# A helical minibinder against a MerR-type protein

The target is an HTH merR-type domain-containing protein from Myxococcaceae. Its binding site is largely helical, a stretch of aromatic and aliphatic side chains bordered by charged and polar ones. The binder is a 75-residue minibinder that meets this surface with two helices. All structures and binding effects described here are computed predictions, and none has been measured.

Target sequence: MPTRPAPRRPDAAPLRISELARAAGVGIPTLRFYERRKLLPPPRRTQSGYREYTPGDVTRVRFIRRSQELGFTLREVAAFLAMSDGRIPSPSEVETFAAAKLQAIDARVKDLQRMKRAIQKLLAQGGCPPDTACPVIASLGALPPAASTSRQQPTPRGVPGTSRNG

Starting binder sequence: PHAARRRRLAAAMLFFTFYFIIIDDMIDRARRALRRSRGGGRREELRRELRDLLAERARLEARYEELRRAYRRAR

Folding the sequences together gives this model.
Amino acid sequence: MPTRPAPRRPDAAPLRISELARAAGVGIPTLRFYERRKLLPPPRRTQSGYREYTPGDVTRVRFIRRSQELGFTLREVAAFLAMSDGRIPSPSEVETFAAAKLQAIDARVKDLQRMKRAIQKLLAQGGCPPDTACPVIASLGALPPAASTSRQQPTPRGVPGTSRNG
Amino acid sequence: PHAARRRRLAAAMLFFTFYFIIIDDMIDRARRALRRSRGGGRREELRRELRDLLAERARLEARYEELRRAYRRAR
């Protein structure tokens, strides 16, 4: 028998603004900003005047947030959302957008590769003299100590042994 | 006029694929999170999220197919 998720919270039940914020992982001021920018449609209101949101609004807010994390501007996100309303950008707008996004992606990839190579070089220098003045350890102070095992005498100064994965 | 309309439709289809890139990324992330989840309310939230994303993807796909048909009719 398929186990439907037990609807302790009915799937169609309205959400208050705080519940939307929590479910979508954004702050309430961010939701109000999206409303002002017309990225989120105006919510329905209760008889008492409180905003009511839907589960579809959670998906929409998650989409906006993820698009921004991937490097899309809010104007570009608004264009994506408006396509369901039939607005189609001109061919020159699309060509400019696509070229700019490819350039930005290429630049970001190059930046990440440089960071990776720099970290690899720091770790390759990992044999420190017996004294405590190790430039490799000083450089790693800006990174989480993911490899602070005791095989090498690690000498982290004031770095907590955090092993939280983020 | 046909060529201009076909160019506009082709551009719309290309722009629409960026929407798919974002939605498909979200679907993949939700699937990976489900594989790692231990059960309970978090797992049920992820299942609901994945269901909603797949429904949205299906709606976008239908809209894209409308554009594709219009593109094929434009000569």

At the start, helix 1 of the binder supplies most of the interface, running from Ala11, beside target Pro91 and Val94, to Met26 and Arg29, beside target Arg66. Helix 2 adds mainly polar contacts. Each variant is made from the running best and compared with it.

## The two ends of the binding surface

The first variant combines Met26Pro and Arg48Glu, and predicted binding moves downward. Binder Met26 lies against target Arg62, Phe63 and Arg66, whereas proline reaches only Arg66. On helix 2, binder Arg48 forms a salt bridge with target Asp11, and glutamate finds no lasting partner.

Binder Asp25 and Arg29 also lose, respectively, their salt bridge and packing with target Arg66, although binder Tyr19 gains a hydrogen bond to the backbone of target Phe80. Proline may distort the helix, but its effect cannot be separated from the charge reversal. Neither edit is kept.

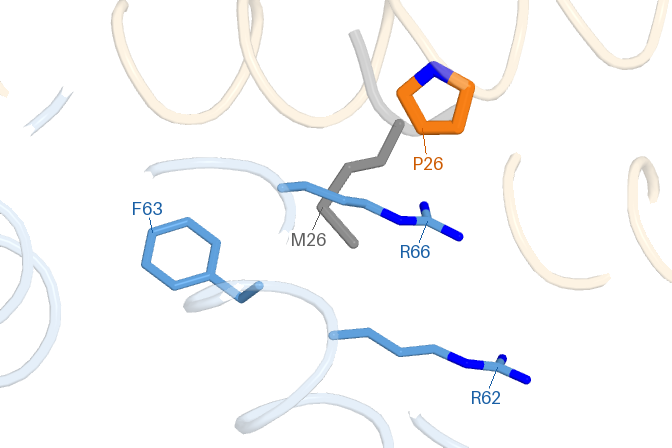
Met26Pro beside target Arg62, Phe63 and Arg66, with the old side chain in gray, the new one in orange and target residues in blue. Here and below, any dashes link polar atoms that lie close in one sampled model; the discussion ignores those that don't recur across predictions.

With Ala11Trp and Met26Asp installed, the design is predicted to be a far inferior binder. It has no reliable placement on the target, so only the old contacts can guide an explanation. Tryptophan may be too large for the spot where binder Ala11 meets target Pro91 and Val94. Aspartate could in principle pair with the target's arginines, but it lacks the long nonpolar chain that methionine lays against Phe63. The starting design stays.

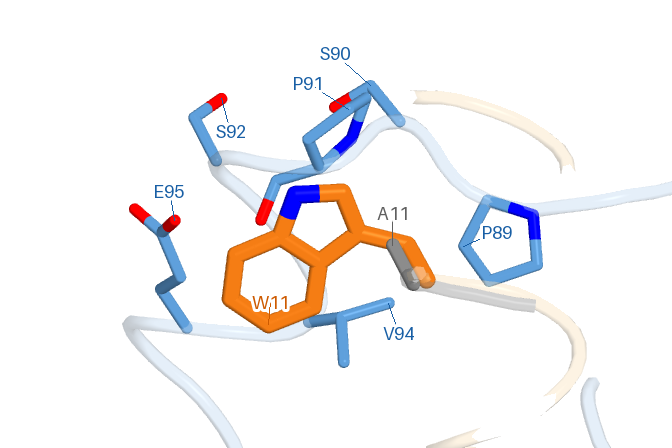
Ala11Trp, with the variant laid onto the earlier pose, near target Pro89, Pro91, Val94 and Glu95.

The pair Ala11Phe and Ala12Leu is computed to be affinity-reducing. Binder position 11 trades target Pro91 for Ala98 while keeping Val94, and position 12 moves from target Ile88 to Pro89 and Val94. The binder shifts as a whole, and its Glu56 gains a hydrogen bond to target Ser84. The alanines probably allow a close approach that the larger pair prevents. Both edits are dropped.

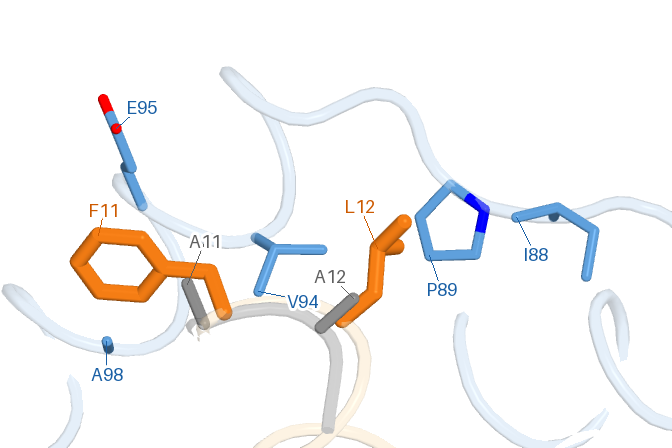
Ala11Phe and Ala12Leu, with the old binder laid onto the new pose, near target Ile88, Pro89, Val94 and Ala98.

## Helix 2 and the hydrophobic centre

For Glu44Ala, predicted binding moves in neither direction. This helix 2 position has no persistent contact with the target as either glutamate or alanine, which probably explains why its charge is dispensable. Binder Asp25 picks up packing against target Leu70 without evident benefit, and the edit is not carried forward.

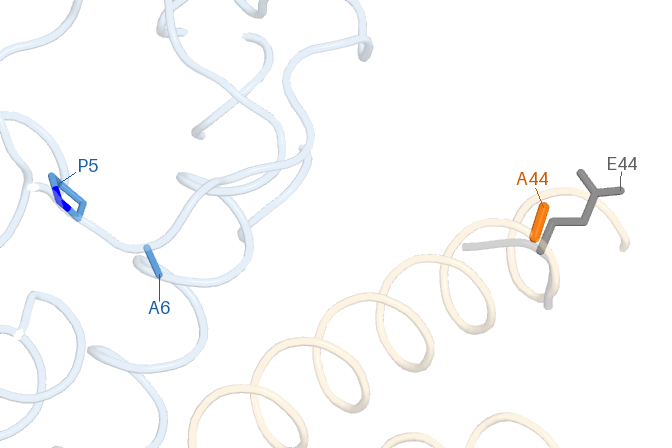
Glu44Ala with target Pro5 and Ala6.

Carrying Ile23Phe and Arg63Gln, the design is expected to be a superior binder. Binder Ile23 only grazes target Phe63, while phenylalanine packs against both Phe63 and Thr59. On helix 2, Gln63 keeps the arginine's hydrogen bond to the backbone of target Ser84 but gives up its packing there. Binder Arg59 gains a hydrogen bond to that serine, and binder Ile22 loses contact with target Ser67.

Fuller coverage of the target's Phe63 ring is a plausible source of the gain, though neither edit is tested alone. Both enter the new running best.

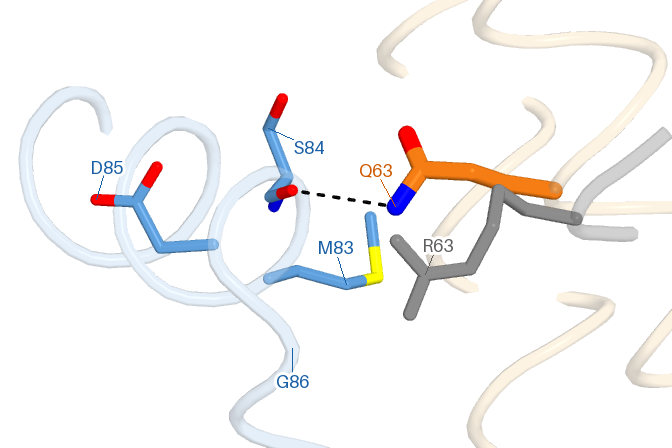
Arg63Gln beside target Met83, Ser84, Asp85 and Gly86.

Phe15Trp together with Asp52Gly is modelled as affinity-reducing. Binder Phe15 sits in a pocket formed by target Ala79, Phe80, Met83, Pro89, Val94 and Phe97, and tryptophan touches the same residues. Binder Asp52 brushes target Pro55 and Thr59, and glycine brushes only Thr59. Elsewhere, binder Phe18 gains packing on target Ala98, while binder Glu45 loses a salt bridge to target Arg22.

These contacts do not settle the cause. The larger ring may crowd the pocket, or glycine may loosen helix 2. The running best is unchanged.

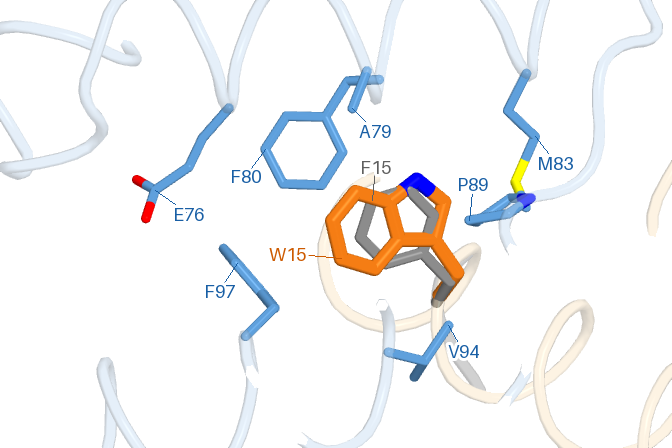
Phe15Trp among target Ala79, Phe80, Met83, Pro89, Val94 and Phe97.

## Target Arg66 and the neighbouring aromatic patch

Arg29Gln sends predicted binding downward. Binder Arg29 lies close to target Arg66 and packs against it despite their like charges. Glutamine removes the repulsion but hardly reaches Arg66. Binder Gln63 also loses its hydrogen bond to the backbone of target Ser84, while binder Ile22 regains target Ser67. Arginines can stack through their flat guanidinium groups and long stems, so the packing here may be worth more than the repulsion costs. Arg29 is retained.

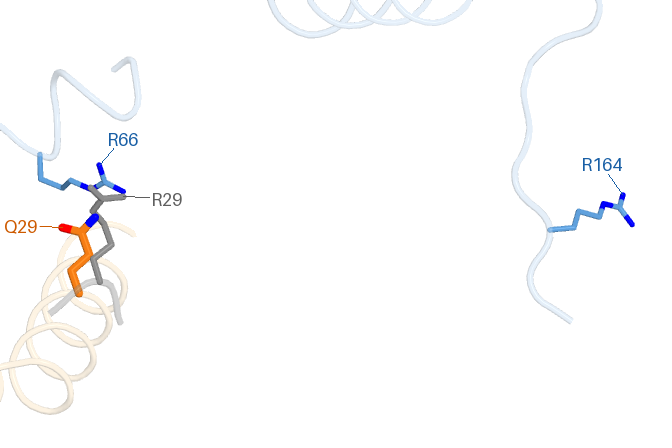
Arg29Gln with target Arg66 and Arg164.

With Ala11Met, Phe18Val, Ile22Val and Arg29Trp in place, the prediction is a far inferior binder, with no dependable bound arrangement. In the running best, binder Phe18 rests on target Phe80 and Phe97, and binder Ile22 on target Phe63, Leu70, Phe72 and Phe80. Valines would withdraw nonpolar surface from this patch, while the other edits add bulk near target Pro91 and Arg66. Any of these changes could contribute, and none is kept.

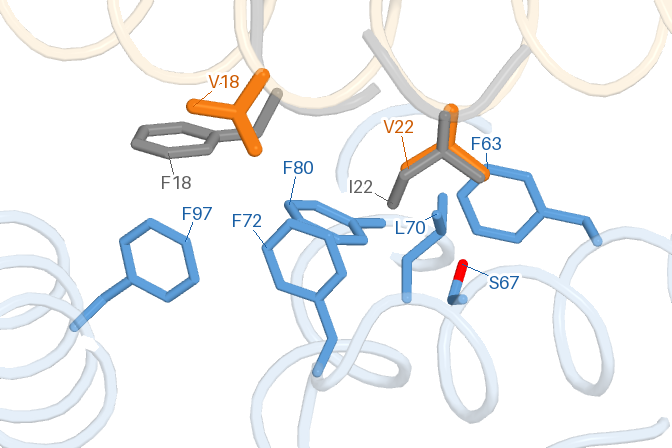
Ile22Val and Phe18Val with target Phe63, Leu70, Phe72, Phe80 and Phe97.

Ile22Pro combined with Arg29Gln is predicted to be strongly affinity-reducing, and the binder again cannot be placed with confidence. The glutamine edit alone produces a smaller loss, which suggests that proline adds damage of its own. It lacks the backbone amide hydrogen that a helix needs, and it cannot reach across target Phe63, Leu70, Phe72 and Phe80 as isoleucine does. The running best stands.

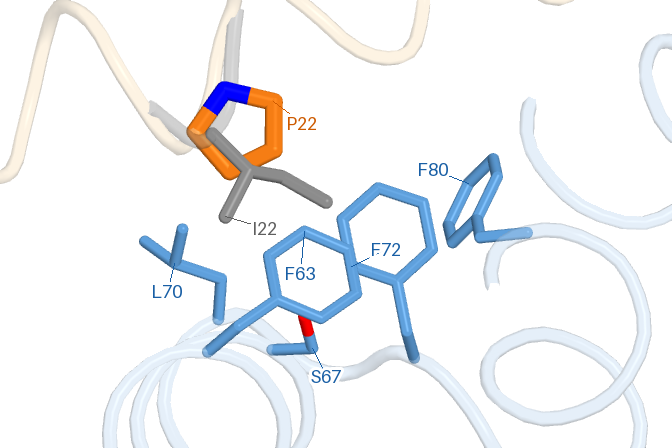
Ile22Pro, with the variant laid onto the earlier pose, among target Phe63, Ser67, Leu70, Phe72 and Phe80.

## The rim from target Met83 to Val94

For Arg8Leu, Ala12Met, Asp25Pro and Gln63Phe together, the direction of predicted binding is steeply downward. No trustworthy model of the complex emerges. Before the edits, binder Arg8 and Ala12 lie against target Pro91 and Ile88, respectively. Binder Asp25 pairs with target Arg66, and binder Gln63 bonds to the backbone of target Ser84. The replacement side chains can make neither polar interaction, and proline again interrupts helix 1. The cause may well be shared, and all four edits are discarded.

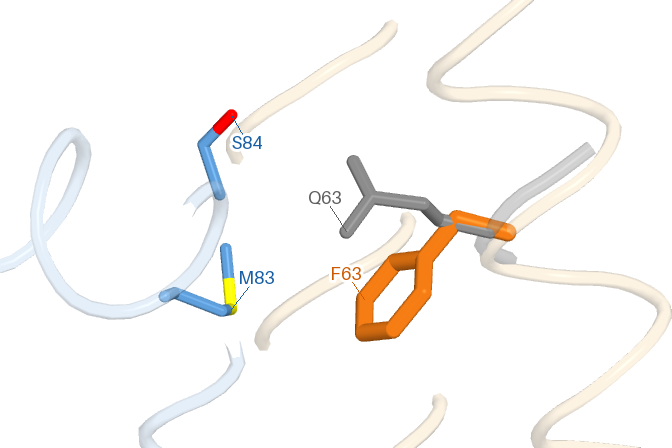
Gln63Phe, with the variant laid onto the earlier pose, beside target Met83 and Ser84.

With Ala11Asn alone, the design is expected to prove an inferior binder. Alanine touches target Pro91 and Val94, but asparagine keeps only Val94. The hydrogen bond to the backbone of target Ser84 also passes from binder Gln63 to binder Arg59. This spot seems to suit a small nonpolar side chain, a reading consistent with the earlier variants containing tryptophan, phenylalanine or methionine here. Ala11 stays.

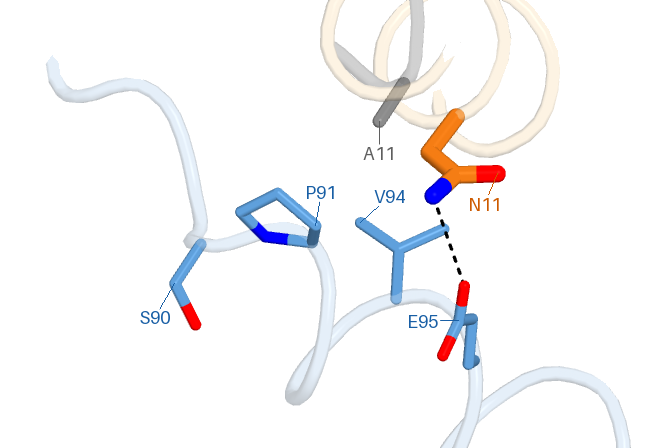
Ala11Asn near target Ser90, Pro91, Val94 and Glu95.

The set Arg8Asn, Phe16Trp, Glu49Leu and Glu56Asp is computed to be strongly affinity-reducing, and its bound position is too uncertain to interpret. In the running best, binder Arg8 contacts target Pro91, binder Phe16 contacts target Met83, and binder Glu56 contacts target Thr59. Binder Glu49 both packs and forms a salt bridge with target Arg62. Leucine cannot keep that bridge, and the other edits shorten or enlarge contacting side chains, so no single cause can be assigned. None is carried forward.

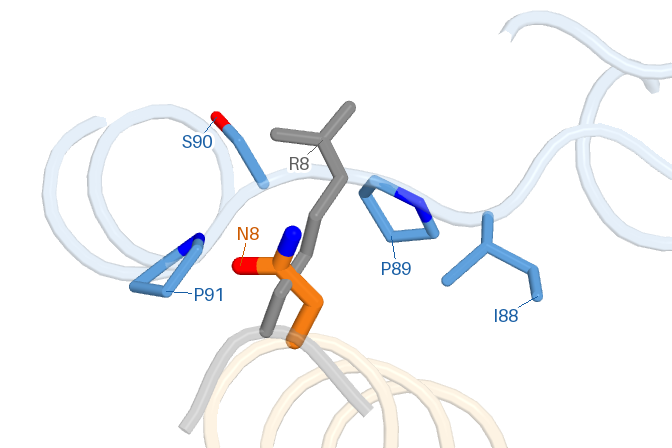
Arg8Asn beside target Ile88, Pro89, Ser90 and Pro91.

## Around target Phe63 and Phe80

Ala10Arg, Tyr19Ile, Asp25Ser and Leu67Thr together move predicted binding upward. Binder Tyr19 spreads over target Phe63, Phe80, Met83 and Ser84, whereas isoleucine confines itself to the phenylalanines. Binder Ser25 replaces the salt bridge to target Arg66 with a hydrogen bond. Binder position 10 has no stable contact before or after, and Thr67 gives up the leucine's contact with target Ile88.

Binder Arg7, Phe18 and Ile22 gain packing on target Pro91, Phe72 and Arg66, respectively, while binder Gln63 loses its bond to target Ser84. A compact residue at position 19 may let helix 1 seat more closely, but the gain can be credited only to the group. This variant becomes the running best.

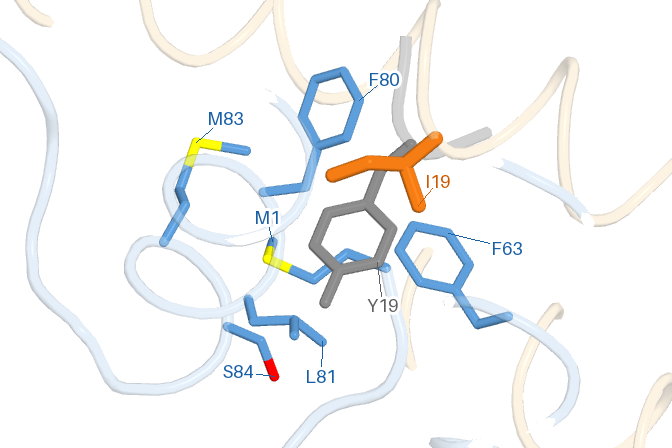
Tyr19Ile among target Phe63, Phe80, Leu81, Met83 and Ser84.

Once Met26Trp is installed, the design is modelled as a far inferior binder. Methionine spans target Arg62, Phe63 and Arg66, while tryptophan holds only Arg66. The disturbance spreads: binder Phe23 and Glu56 lose target Thr59, and binder Glu49 no longer packs against target Arg62, although binder Ser25 gains target Leu70. A slender, flexible, nonpolar chain appears to fit here, which also agrees with the proline and aspartate variants. Met26 is retained.

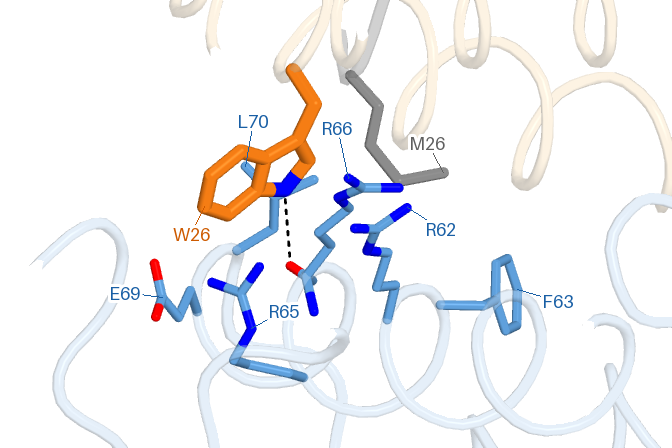
Met26Trp with target Arg62, Phe63, Arg66 and Leu70.

Phe15Met is predicted to be affinity-enhancing. Like phenylalanine, methionine contacts target Ala79, Phe80, Met83, Pro89, Val94 and Phe97, so its partners alone do not explain the gain. Nearby, binder Arg7 adds a salt bridge to target Glu95, and binder Ile19 reaches target Met83. A flexible chain may adapt to the pocket better than a rigid ring and let its neighbours settle, in keeping with the poorer variant containing tryptophan. The edit joins the running best.

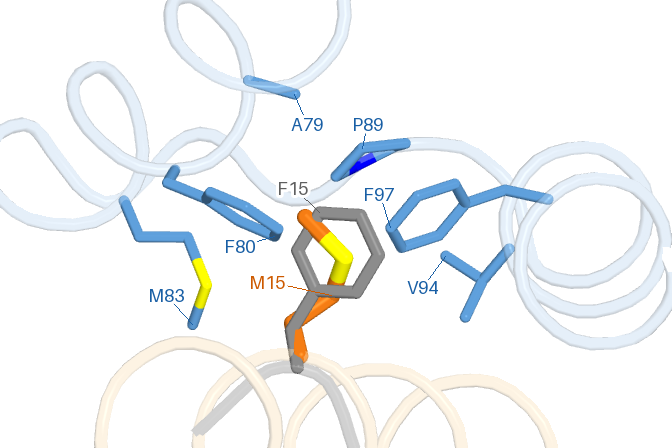
Phe15Met among target Ala79, Phe80, Met83, Pro89, Val94 and Phe97.

Leu60Val leaves predicted binding about level. Neither side chain at this helix 2 position makes a sustained contact with the target. Binder Phe23 loses its packing on target Thr59 at no apparent cost, suggesting that this contact matters little by itself. The edit is not adopted.

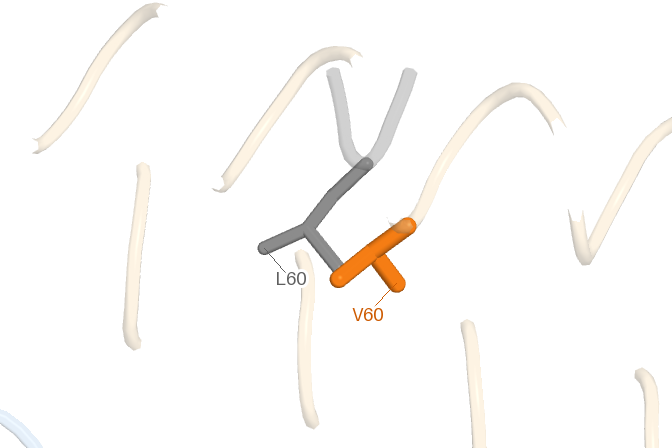
Leu60Val, with no target residue close enough to be drawn.

## The interface as a whole

The best design overall is the Phe15Met variant, which also inherits Ala10Arg, Tyr19Ile, Ile23Phe, Asp25Ser, Arg63Gln and Leu67Thr. It is predicted to bind far better than the starting design, and its interface is modelled with confidence.

Final binder sequence: PHAARRRRLRAAMLMFTFIFIIFDSMIDRARRALRRSRGGGRREELRRELRDLLAERARLEAQYEETRRAYRRAR

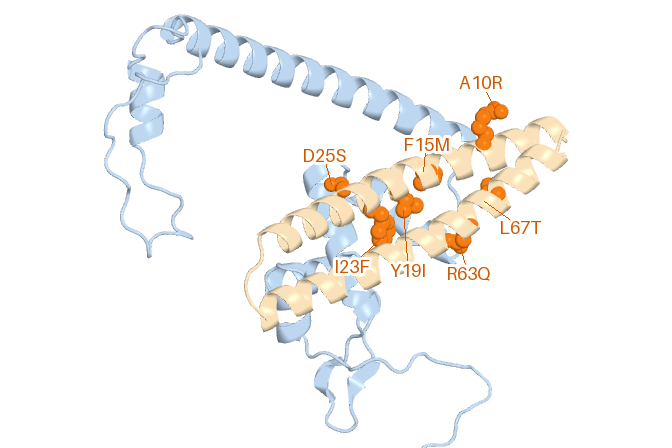
The final complex, with the target in pale blue, the binder in pale orange and side chains that differ from the start as orange spheres.

The predictions favor an unbroken helix whose nonpolar face covers the target's Phe63, Phe72, Phe80 and Phe97. In the best design, that face consists of flexible Met15, aromatic Phe18 and Phe23, and branched Ile19 and Ile22. Single edits give the clearest preferences: methionine over phenylalanine at binder position 15, methionine over tryptophan at 26, small nonpolar alanine over asparagine at 11, and arginine over glutamine at 29.

Around this core, the favored design has complementary polar partners. Binder Arg7 pairs with target Glu95, binder Ser25 with target Arg66, and binder Glu49 with target Arg62. Binder Arg29 bridges to target Glu69 while lying against Arg66, so a nearby like charge is not reason enough to remove it.

The predictions disfavor a bulky ring at binder position 26. On the less direct evidence of combined edits, they also disfavor proline within helix 1, added bulk at positions 11, 12 and 15, and smaller side chains at 18 and 22. Trimming positions 44 and 60, which lack lasting target contacts, makes little predicted difference.